# Reading an antibody interface on a DUF3861 protein

The antibody covers a patch of β-strands and neighboring loops on a DUF3861 family protein from Hyphomicrobiales. Hydrophobic side chains lie on the strands, surrounded by acidic and basic groups.

Target: MSKPVPDKAEVALEYPDKFYVGTFERSSRFEAHLEPSGLALTLERPGAEDVRKSIHLHLHYGLLAAILKEIATGVAALPGDDSLHRDQLREAVTALHDSLRTP

Starting antibody Fv: VH: QVQLLESGGGLVQPGRSLRLSCAASGFNLDYYGMHWVRQPPGKGLEWVSGSFLRGRFQVYADSVKGRFTISRDSAKNSLHLQMNSLRVEDTALYYCAKDANNYYDSSTSHKALDIWGQGTMVTVSS VL: AIRMTQSPSSLSASVGDRVTITCRASQSIDDELNWYQQKPGKAPNLLIYAATSLQSGVPSRFSGSGSGTDFTLTISSLQPEDFATYYCQQDDQVPWTFGGGTKVEIK

Backbone model:
């Protein structure tokens, strides 16, 4: 079930002879769910087929784990007085950690 | 006072190089997409190049790809355009412009060019 | 690249007239369409973004409409300071592209 993007994401794509730069914000939707092999992640700007834009990623568990480790390294770079964003991240990571502990 | 000030234009022969600079004041240019747009004398506007995601992603119009390089200098709060192998058809007034999407402000999202400099003239002739 | 076709290329109108300028994209760009005003010897100035949204500080006589491929800029009551060239521009796909411009002259 897709949900509204709560803030935004900037997306930049480069491939031969084509480029895309765009923003997926509160009118956009996201979906994230686990499959047997990893995380299925979608960002979508809604609309008819000829204007809709969507991004679909399937991150296998090895890559997903590597990304989470890089995030942990980067948390020290967050401003020390930005407790709101630190608390948001802590709450989310705590929920993930607790879920992983309970088979 | 939010402003952009271009410099570095001039008269050069075909095949030569020029480097344009754009000094930003009143805002941090790393927060925004930054662009070069040119206008040949008496003609319309043509987008040339853009720098996005704090300089991690650069794109170019086909007419300048491989010859022009856009870059940022965060310490000086400036945008640059290195123009190599100049051609007569590159003759134009070159504007620096900021788009409106602030990477640190989730309430912004559109990419319209909301702040422009006054331009610096590049003339390429033999 | 997405081609932007503006019409007319020029027009003459009197102070107080309603002026309409059109812009057509070669493919759908949803609402990713901006309008700029450029006076002689000056840089362009943003009027409308996202097809219909008025930029801060722009007089309310300017309005934008349309989505998909067909867009319109309207000046409801032309003023002497509106004598300028107007450009549409899409920011849906790289490269960003501009229309050819519409020169508005006062009779």
């Amino acid at each position: 079930m897709s949900k509204p993007v709560p803030d935004k994401a900037e997306v930049a794509l480069e491939y031969p002879d084509k480029f895309y730069v765009g923003t997926f914000e509160r009118s956009s939707r996201f979906e994230a769910h686990l499959e047997p092999s990893g995380l299925a992640l979608t960002l979508e700007r809604p609309g008819a087929e000829d204007v809709r834009k969507s991004i679909h990623l399937h991150l296998h568990y090895g890559l997903l784990a590597a990304i989470l480790k890089e995030i942990a390294t980067g948390v020290a770079a967050l401003p020390g007085d930005d407790s709101l964003h630190r608390d948001q991240l802590r709450e989310a990571v705590t929920a993930l950690h607790d879920s992983l502990r309970t088979p | 006072q939010v402003q952009l000030l271009e410099s570095g234009g001039g008269l050069v022969q075909p095949g030569r190089s020029l480097r344009l600079s754009c000094a930003a004041s009143g805002f941090n240019l790393d927060y925004y997409g930054m662009h070069w747009v040119r206008q040949p004398p008496g003609k319309g506007l043509e987008w040339v190049s853009g720098s996005f995601l704090r300089g991690r992603f650069q794109v170019y119009a086909d007419s300048v790809k491989g010859r022009f390089t856009i870059s940022r200098d965060s310490a000086k709060n400036s945008l640059h355009l290195q123009m190599n192998s100049l051609r007569v058809e590159d003759t134009a007034l070159y504007y620096c412009a900021k788009d409106a999407n602030n990477y640190y402000d989730s309430s912004t999202s559109h990419k319209a060019l909301d702040i422009w400099g006054q331009g610096t003239m590049v003339t390429v002739s033999s | 690249a997405i081609r932007m076709t503006q019409s007319p290329s020029s027009l003459s109108a009197s102070v107080g007239d309603r002026v309409t300028i059109t812009c057509r994209a070669s493919q759908s760009i949803d609402d990713e369409l901006n309008w700029y005003q450029q006076k002689p010897g000056k840089a362009p100035n943003l009027l409308i973004y996202a097809a219909t949204s008025l930029q801060s500080g722009v007089p309310s006589r300017f309005s934008g409409s349309g989505s998909g491929t067909d867009f319109t800029l309207t000046i409801s009551s032309l003023q002497p300071e509106d004598f300028a060239t107007y450009y549409c521009q899409q920011d849906d796909q790289v490269p960003w592209t501009f229309g050819g411009g519409t020169k508005v002259e006062i009779k």

All structures and binding effects here come from computation and await testing at the bench. H: and L: mark the antibody's heavy and light chains, each numbered sequentially; unprefixed residues belong to the target. Each mutant is built on, and compared with, the incumbent, the best design so far.

## CDR-H3 and its neighbors

We begin with H:D105N + H:T108D + L:S28D + L:D30N. H:Asp105 and H:Thr108 hydrogen-bond to Lys8, L:Ser28 grazes Asp50 and Val51, and L:Asp30 rests against Val51. The combination is predicted to be deleterious. No reliable pose emerges, so explanations are tentative: losing the threonine hydroxyl may loosen the hold on Lys8.

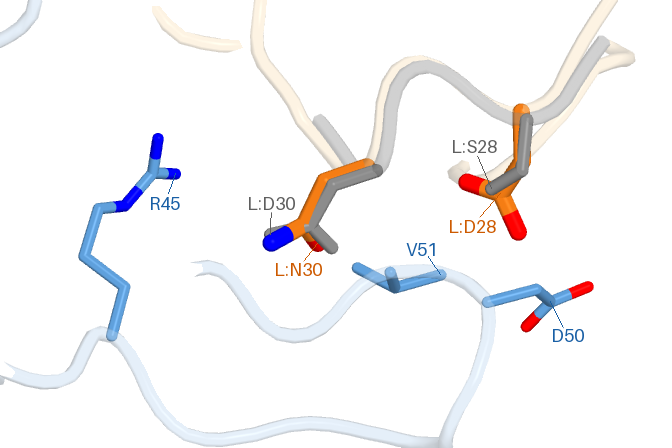
L:S28D + L:D30N near Arg45, Asp50 and Val51, with old side chains gray, new ones orange and target residues blue. Dashes in these pictures mark polar contacts in a single prediction; the description keeps to bonds found in a majority of the models.

In H:Y103K + L:D92R, the outgoing tyrosine lies against Glu10 and the aspartate forms a salt bridge with Lys53. These mutations are predicted to diminish binding. The antibody's placement becomes uncertain, perhaps because arginine brings positive charge toward Lys53.

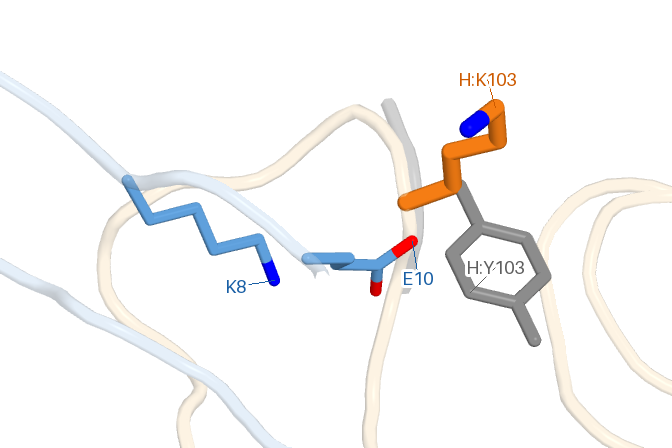
H:Y103K beside Lys8 and Glu10.

Next comes H:F57W + H:N102D + H:S106T + H:S109D. H:Phe57 covers Ala12, Leu13 and Glu14, while the H:Asn102 backbone bonds to Lys8. H:Ser106 meets Asp7 and Arg26, and H:Ser109 meets Thr23 and Glu25. The predicted effect is damaging, and the pose is unresolved. An aspartate beside Glu25 could be repelled, though any of the four might contribute.

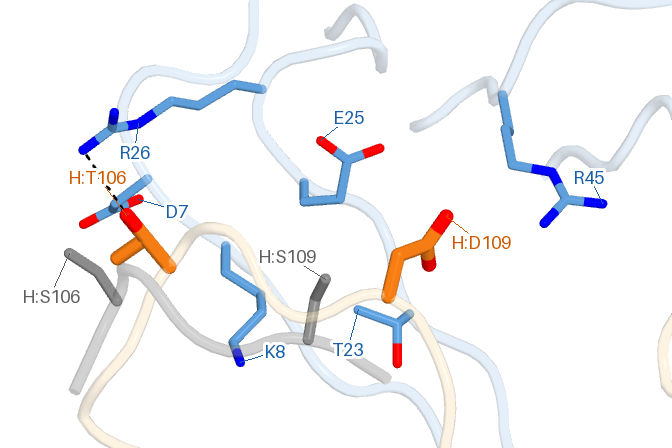
H:S106T + H:S109D among Asp7, Thr23, Glu25 and Arg26.

## Around Phe19 and the light-chain edge

Consider H:V59K + H:L113F + L:D30K + L:Q93D. H:Val59 touches Phe19 and L:Asp30 touches Val51; H:Leu113 and L:Gln93 have no lasting target contact. This mutant is predicted to boost binding and becomes the incumbent.

H:Lys59 keeps the Phe19 contact and adds a salt bridge to Glu14. L:Asp93 lies against Lys18 and hydrogen-bonds to the Phe19 backbone, L:Lys30 reaches Asp50 and Val51, and H:Phe113 makes no steady contact. The pose shifts, bringing H:Phe52 and H:Phe57 onto Phe19 while breaking light-chain salt bridges to Arg45 and Lys53. Better charge matching and fuller burial of Phe19 plausibly outweigh those losses.

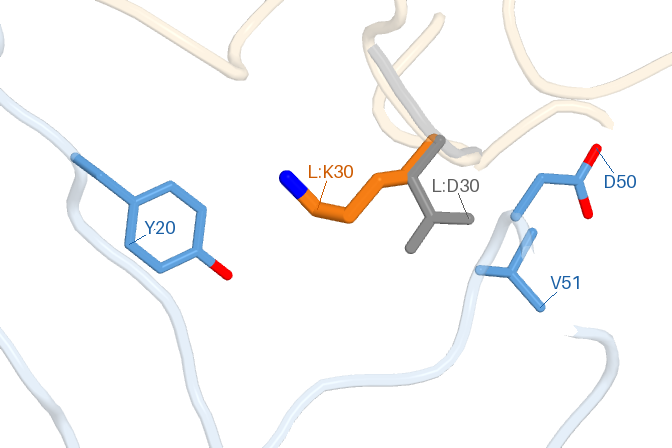
L:D30K near Tyr20, Asp50 and Val51, with the old binder laid onto the new pose.

H:T108N + L:S28K + L:K30I + L:V94F alters the threonine bonded to Lys8, the serine skimming Asp50 and the lysine against Asp50 and Val51. It also replaces L:Val94, which touches Phe19 and pairs with its backbone. The set is predicted to be strongly deleterious. With no trustworthy pose, crowding by the larger L:Phe94 is only one possibility.

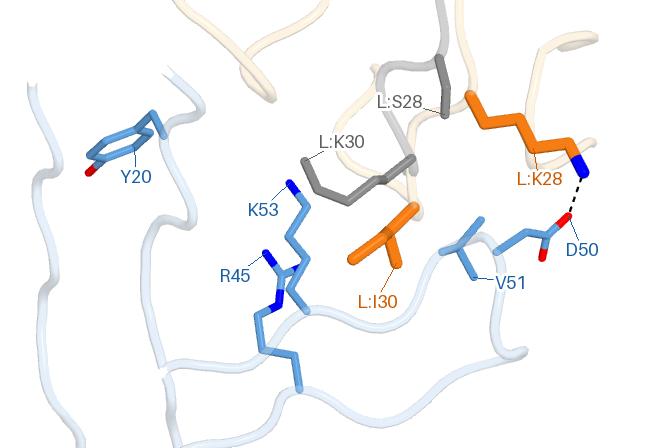
L:K30I + L:S28K near Arg45, Asp50 and Val51.

With H:F57L + L:D92Y, we replace a ring spanning Ala12, Glu14 and Phe19, and an aspartate now paired with Lys18. Binding is predicted to diminish. Leucine retains only Phe19, and tyrosine merely brushes Phe19 and Tyr20. Although L:Lys30 gains a bond to the Glu49 backbone, reduced coverage and the lost salt bridge probably matter more.

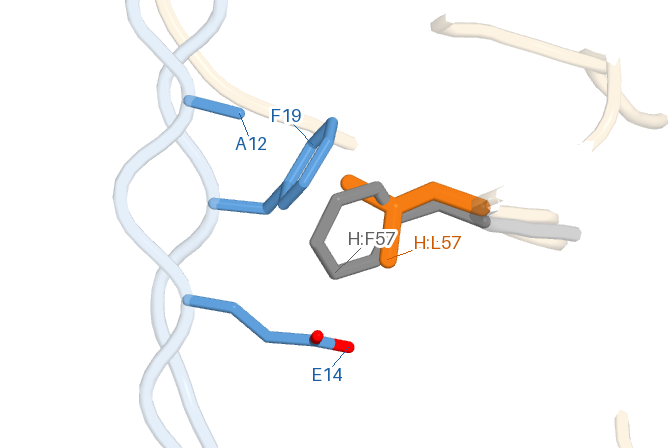
H:F57L beside Ala12, Glu14 and Phe19.

Now take H:N101E + H:K111I + L:S28N + L:D93N. H:Asn101 hydrogen-bonds to Lys8; H:Lys111 bonds to the Val21 backbone and touches Val21 and Gly22. L:Ser28 skims Asp50, and L:Asp93 engages Lys18 and Phe19. The prediction is severely damaging, with no dependable pose. Isoleucine cannot donate a side-chain hydrogen bond, and asparagine lacks the charge that complements Lys18; either may contribute.

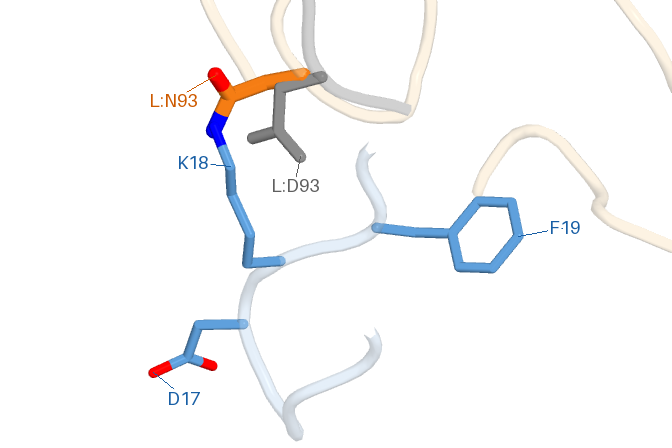
L:D93N near Asp17, Lys18 and Phe19, with the mutant laid onto the earlier design's pose.

In H:S107N + L:K30A + L:D92E, the original serine has no stable partner, the lysine contacts Asp50 and Val51, and the aspartate pairs with Lys18. The trio is predicted to be beneficial and is carried forward.

H:Asn107 hydrogen-bonds to Arg26, and L:Ala30 keeps the Val51 contact. L:Glu92 bridges both Lys18 and Lys53 while resting on Tyr20, and L:Glu32 regains its salt bridge with Arg45. Glutamate's extra methylene likely lets one carboxylate reach two lysines, although its contribution is not isolated.

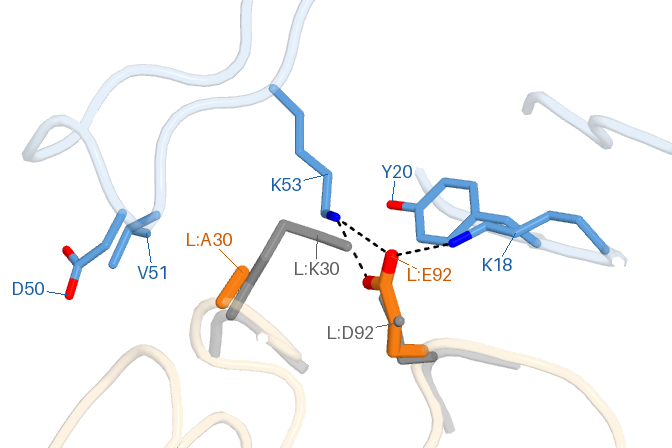
L:D92E + L:K30A among Lys18, Tyr20, Val51 and Lys53.

H:F52L + H:F57L + L:D31E removes two rings, the first on Phe19 and Val21, the second on Ala12, Glu14 and Phe19. It also lengthens L:Asp31, which pairs with Arg45 and touches Val51. This is predicted to diminish binding sharply. No clear docking arrangement remains, possibly because leucines cover the strand surface less well than flat rings.

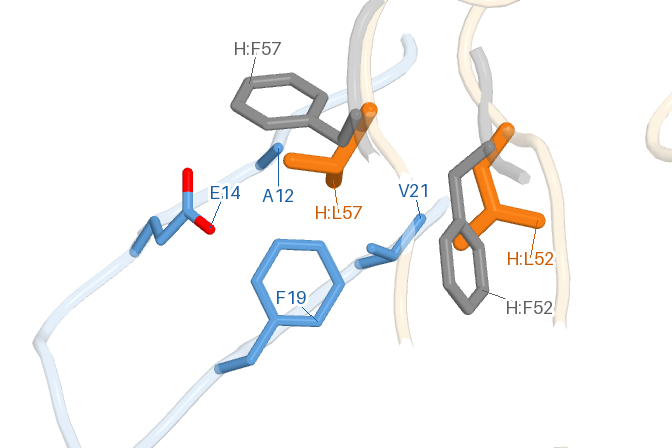
H:F57L + H:F52L over Ala12, Glu14, Phe19 and Val21.

The pair H:N102Y + L:V94W enlarges residues whose backbones bond to Lys8 and Phe19, respectively; the valine also leans on Phe19. It is predicted to be highly damaging. Both backbone bonds survive, and tryptophan spreads onto Asp17 and Lys18, but H:Asn101 and H:Thr108 each lose a hydrogen bond to Lys8. The added bulk may disturb the seating of CDR-H3.

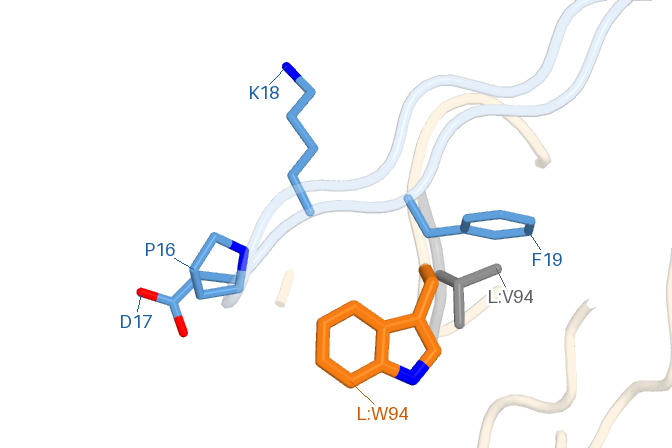
L:V94W alongside Asp17, Lys18 and Phe19.

## CDR-H2 and the acidic strand

H:K59G + H:D105R exchanges the lysine that engages Glu14 and Phe19, and the aspartate whose backbone bonds to Lys8. A strongly deleterious effect is predicted. Glycine loses the salt bridge and scarcely reaches Phe19. Arginine preserves the backbone bond, but H:Asn107 loses Arg26, H:Thr108 loses a Lys8 bond and H:Ser109 leaves Glu25. Positive charge near Lys8 may unsettle this loop, compounding the loss at Glu14.

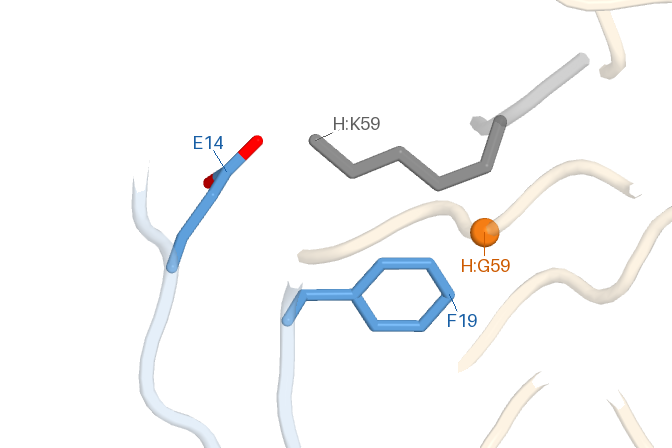
H:K59G beside Glu14 and Phe19.

For H:G33A + H:R54N, the glycine has no steady target contact and the arginine forms a salt bridge with Glu10. The change is predicted to be advantageous, giving a new incumbent. Neither new residue holds a contact, yet H:Asn101 gains a hydrogen bond to Glu10, the H:Ser106 backbone bonds to Arg26, and L:Glu32 settles against Tyr20. The benefit appears indirect, and the contacts do not reveal its source.

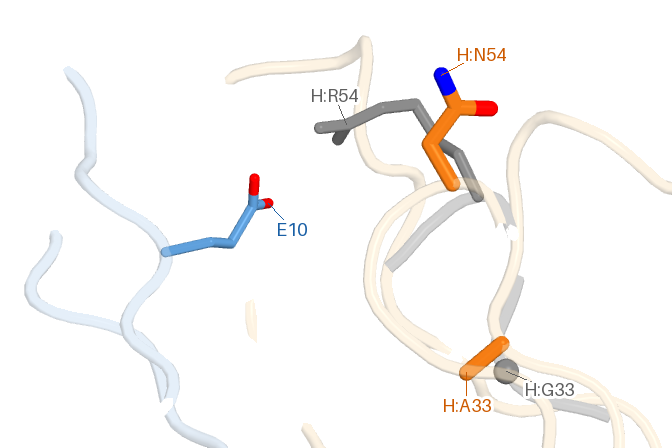
H:R54N + H:G33A shown with Glu10.

## The Arg26 loop and the Lys18 flank

In H:N107Y + L:D93K, the asparagine being replaced bonds to Arg26, while the aspartate touches Lys18 and bonds to the Phe19 backbone. Predicted binding diminishes greatly. Tyrosine rests on Arg26 and lysine on Lys18 and Tyr20, but both hydrogen bonds vanish. L:Glu32 trades its Tyr20 hydrogen bond for a Lys53 salt bridge, and H:Thr108 loses a Lys8 bond. Packing seems a poor substitute for these polar links, especially with like charges adjacent.

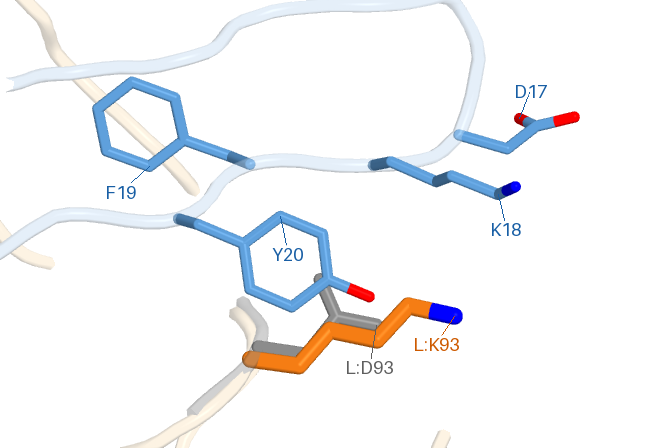
L:D93K near Lys18, Phe19 and Tyr20.

H:S109Q + L:D93P changes that same aspartate and a serine that touches Glu25 and bonds through its backbone to Thr23. The mutant is predicted to be deleterious. Glutamine only grazes Thr23, and proline only grazes Phe19. L:Glu32 pairs with Lys53 but leaves Tyr20, and H:Leu53 leaves Glu10. Glutamine may be too long here, while proline offers neither charge nor a backbone NH.

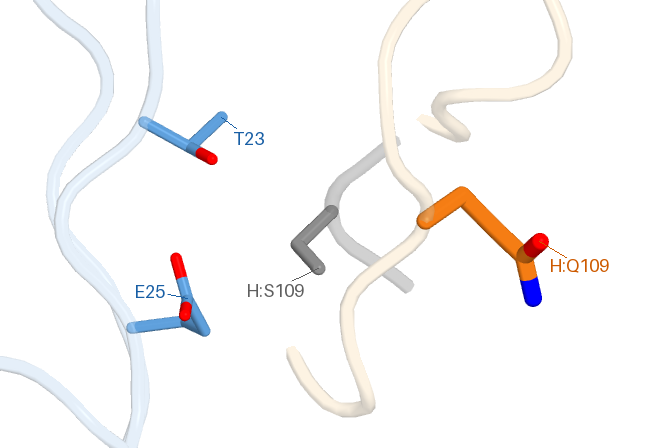
H:S109Q beside Thr23 and Glu25.

H:K59V + H:S106G + H:S109E + L:E92D affects the lysine on Glu14 and Phe19, the serines on Asp7/Arg26 and Thr23/Glu25, and the glutamate spanning Lys18, Tyr20 and Lys53. Together they are predicted to be very damaging. The complex cannot be placed reliably. Likely costs include lost salt bridges and, again, an acid near Glu25.

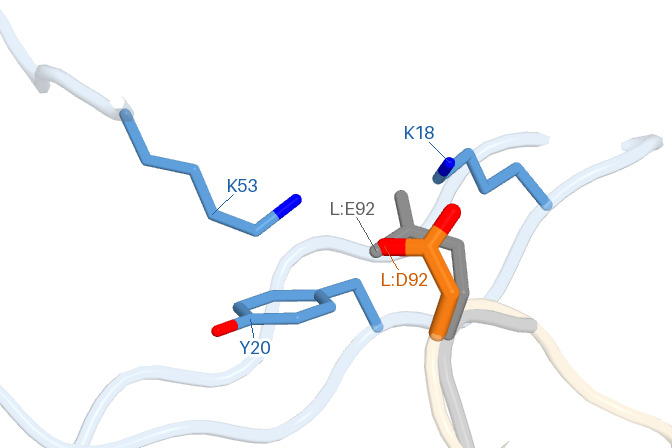
L:E92D near Lys18, Tyr20 and Lys53, with the mutant laid onto the earlier design's pose.

## The whole interface

The best design carries H:G33A + H:R54N + H:V59K + H:S107N + H:L113F + L:D30A + L:D92E + L:Q93D. It is predicted to bind far better than the starting antibody, with a confidently modelled interface.

Final design: VH: QVQLLESGGGLVQPGRSLRLSCAASGFNLDYYAMHWVRQPPGKGLEWVSGSFLNGRFQKYADSVKGRFTISRDSAKNSLHLQMNSLRVEDTALYYCAKDANNYYDSNTSHKAFDIWGQGTMVTVSS VL: AIRMTQSPSSLSASVGDRVTITCRASQSIADELNWYQQKPGKAPNLLIYAATSLQSGVPSRFSGSGSGTDFTLTISSLQPEDFATYYCQQDEDVPWTFGGGTKVEIK

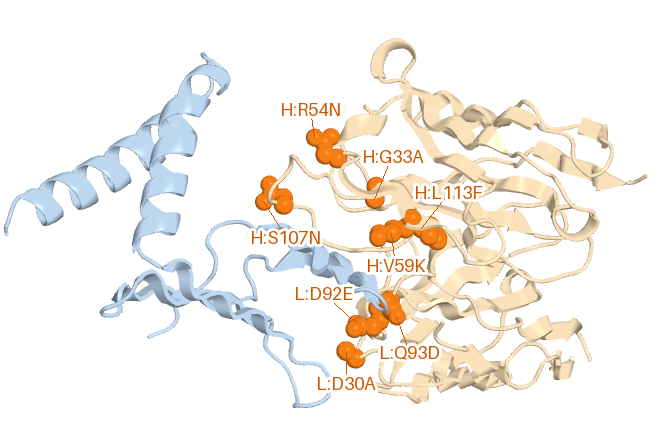
The final complex, with the target pale blue, the binder pale orange and side chains that differ from the start as orange spheres.

Because mutations always came in groups, single-position preferences remain inferences. The predictions favor aromatic cover of Phe19, Val21 and Ala12 by H:Phe52 and H:Phe57, with compact L:Val94 pairing along the Phe19 backbone. Around this core, they favor complementary charges: H:Lys59 for Glu14, L:Glu92 for Lys18 and Lys53, L:Asp93 beside Lys18, and L:Asp31 and L:Glu32 for Arg45.

In CDR-H3, they favor small polar residues: H:Asn101, H:Asn102, H:Asp105 and H:Thr108 around Lys8, H:Ser106 and H:Asn107 at Arg26, and H:Ser109 at Thr23. They disfavor trimming the CDR-H2 rings, adding bulk at L:94 or H:109, placing acids near Glu25, and presenting positive charge to the target's lysines.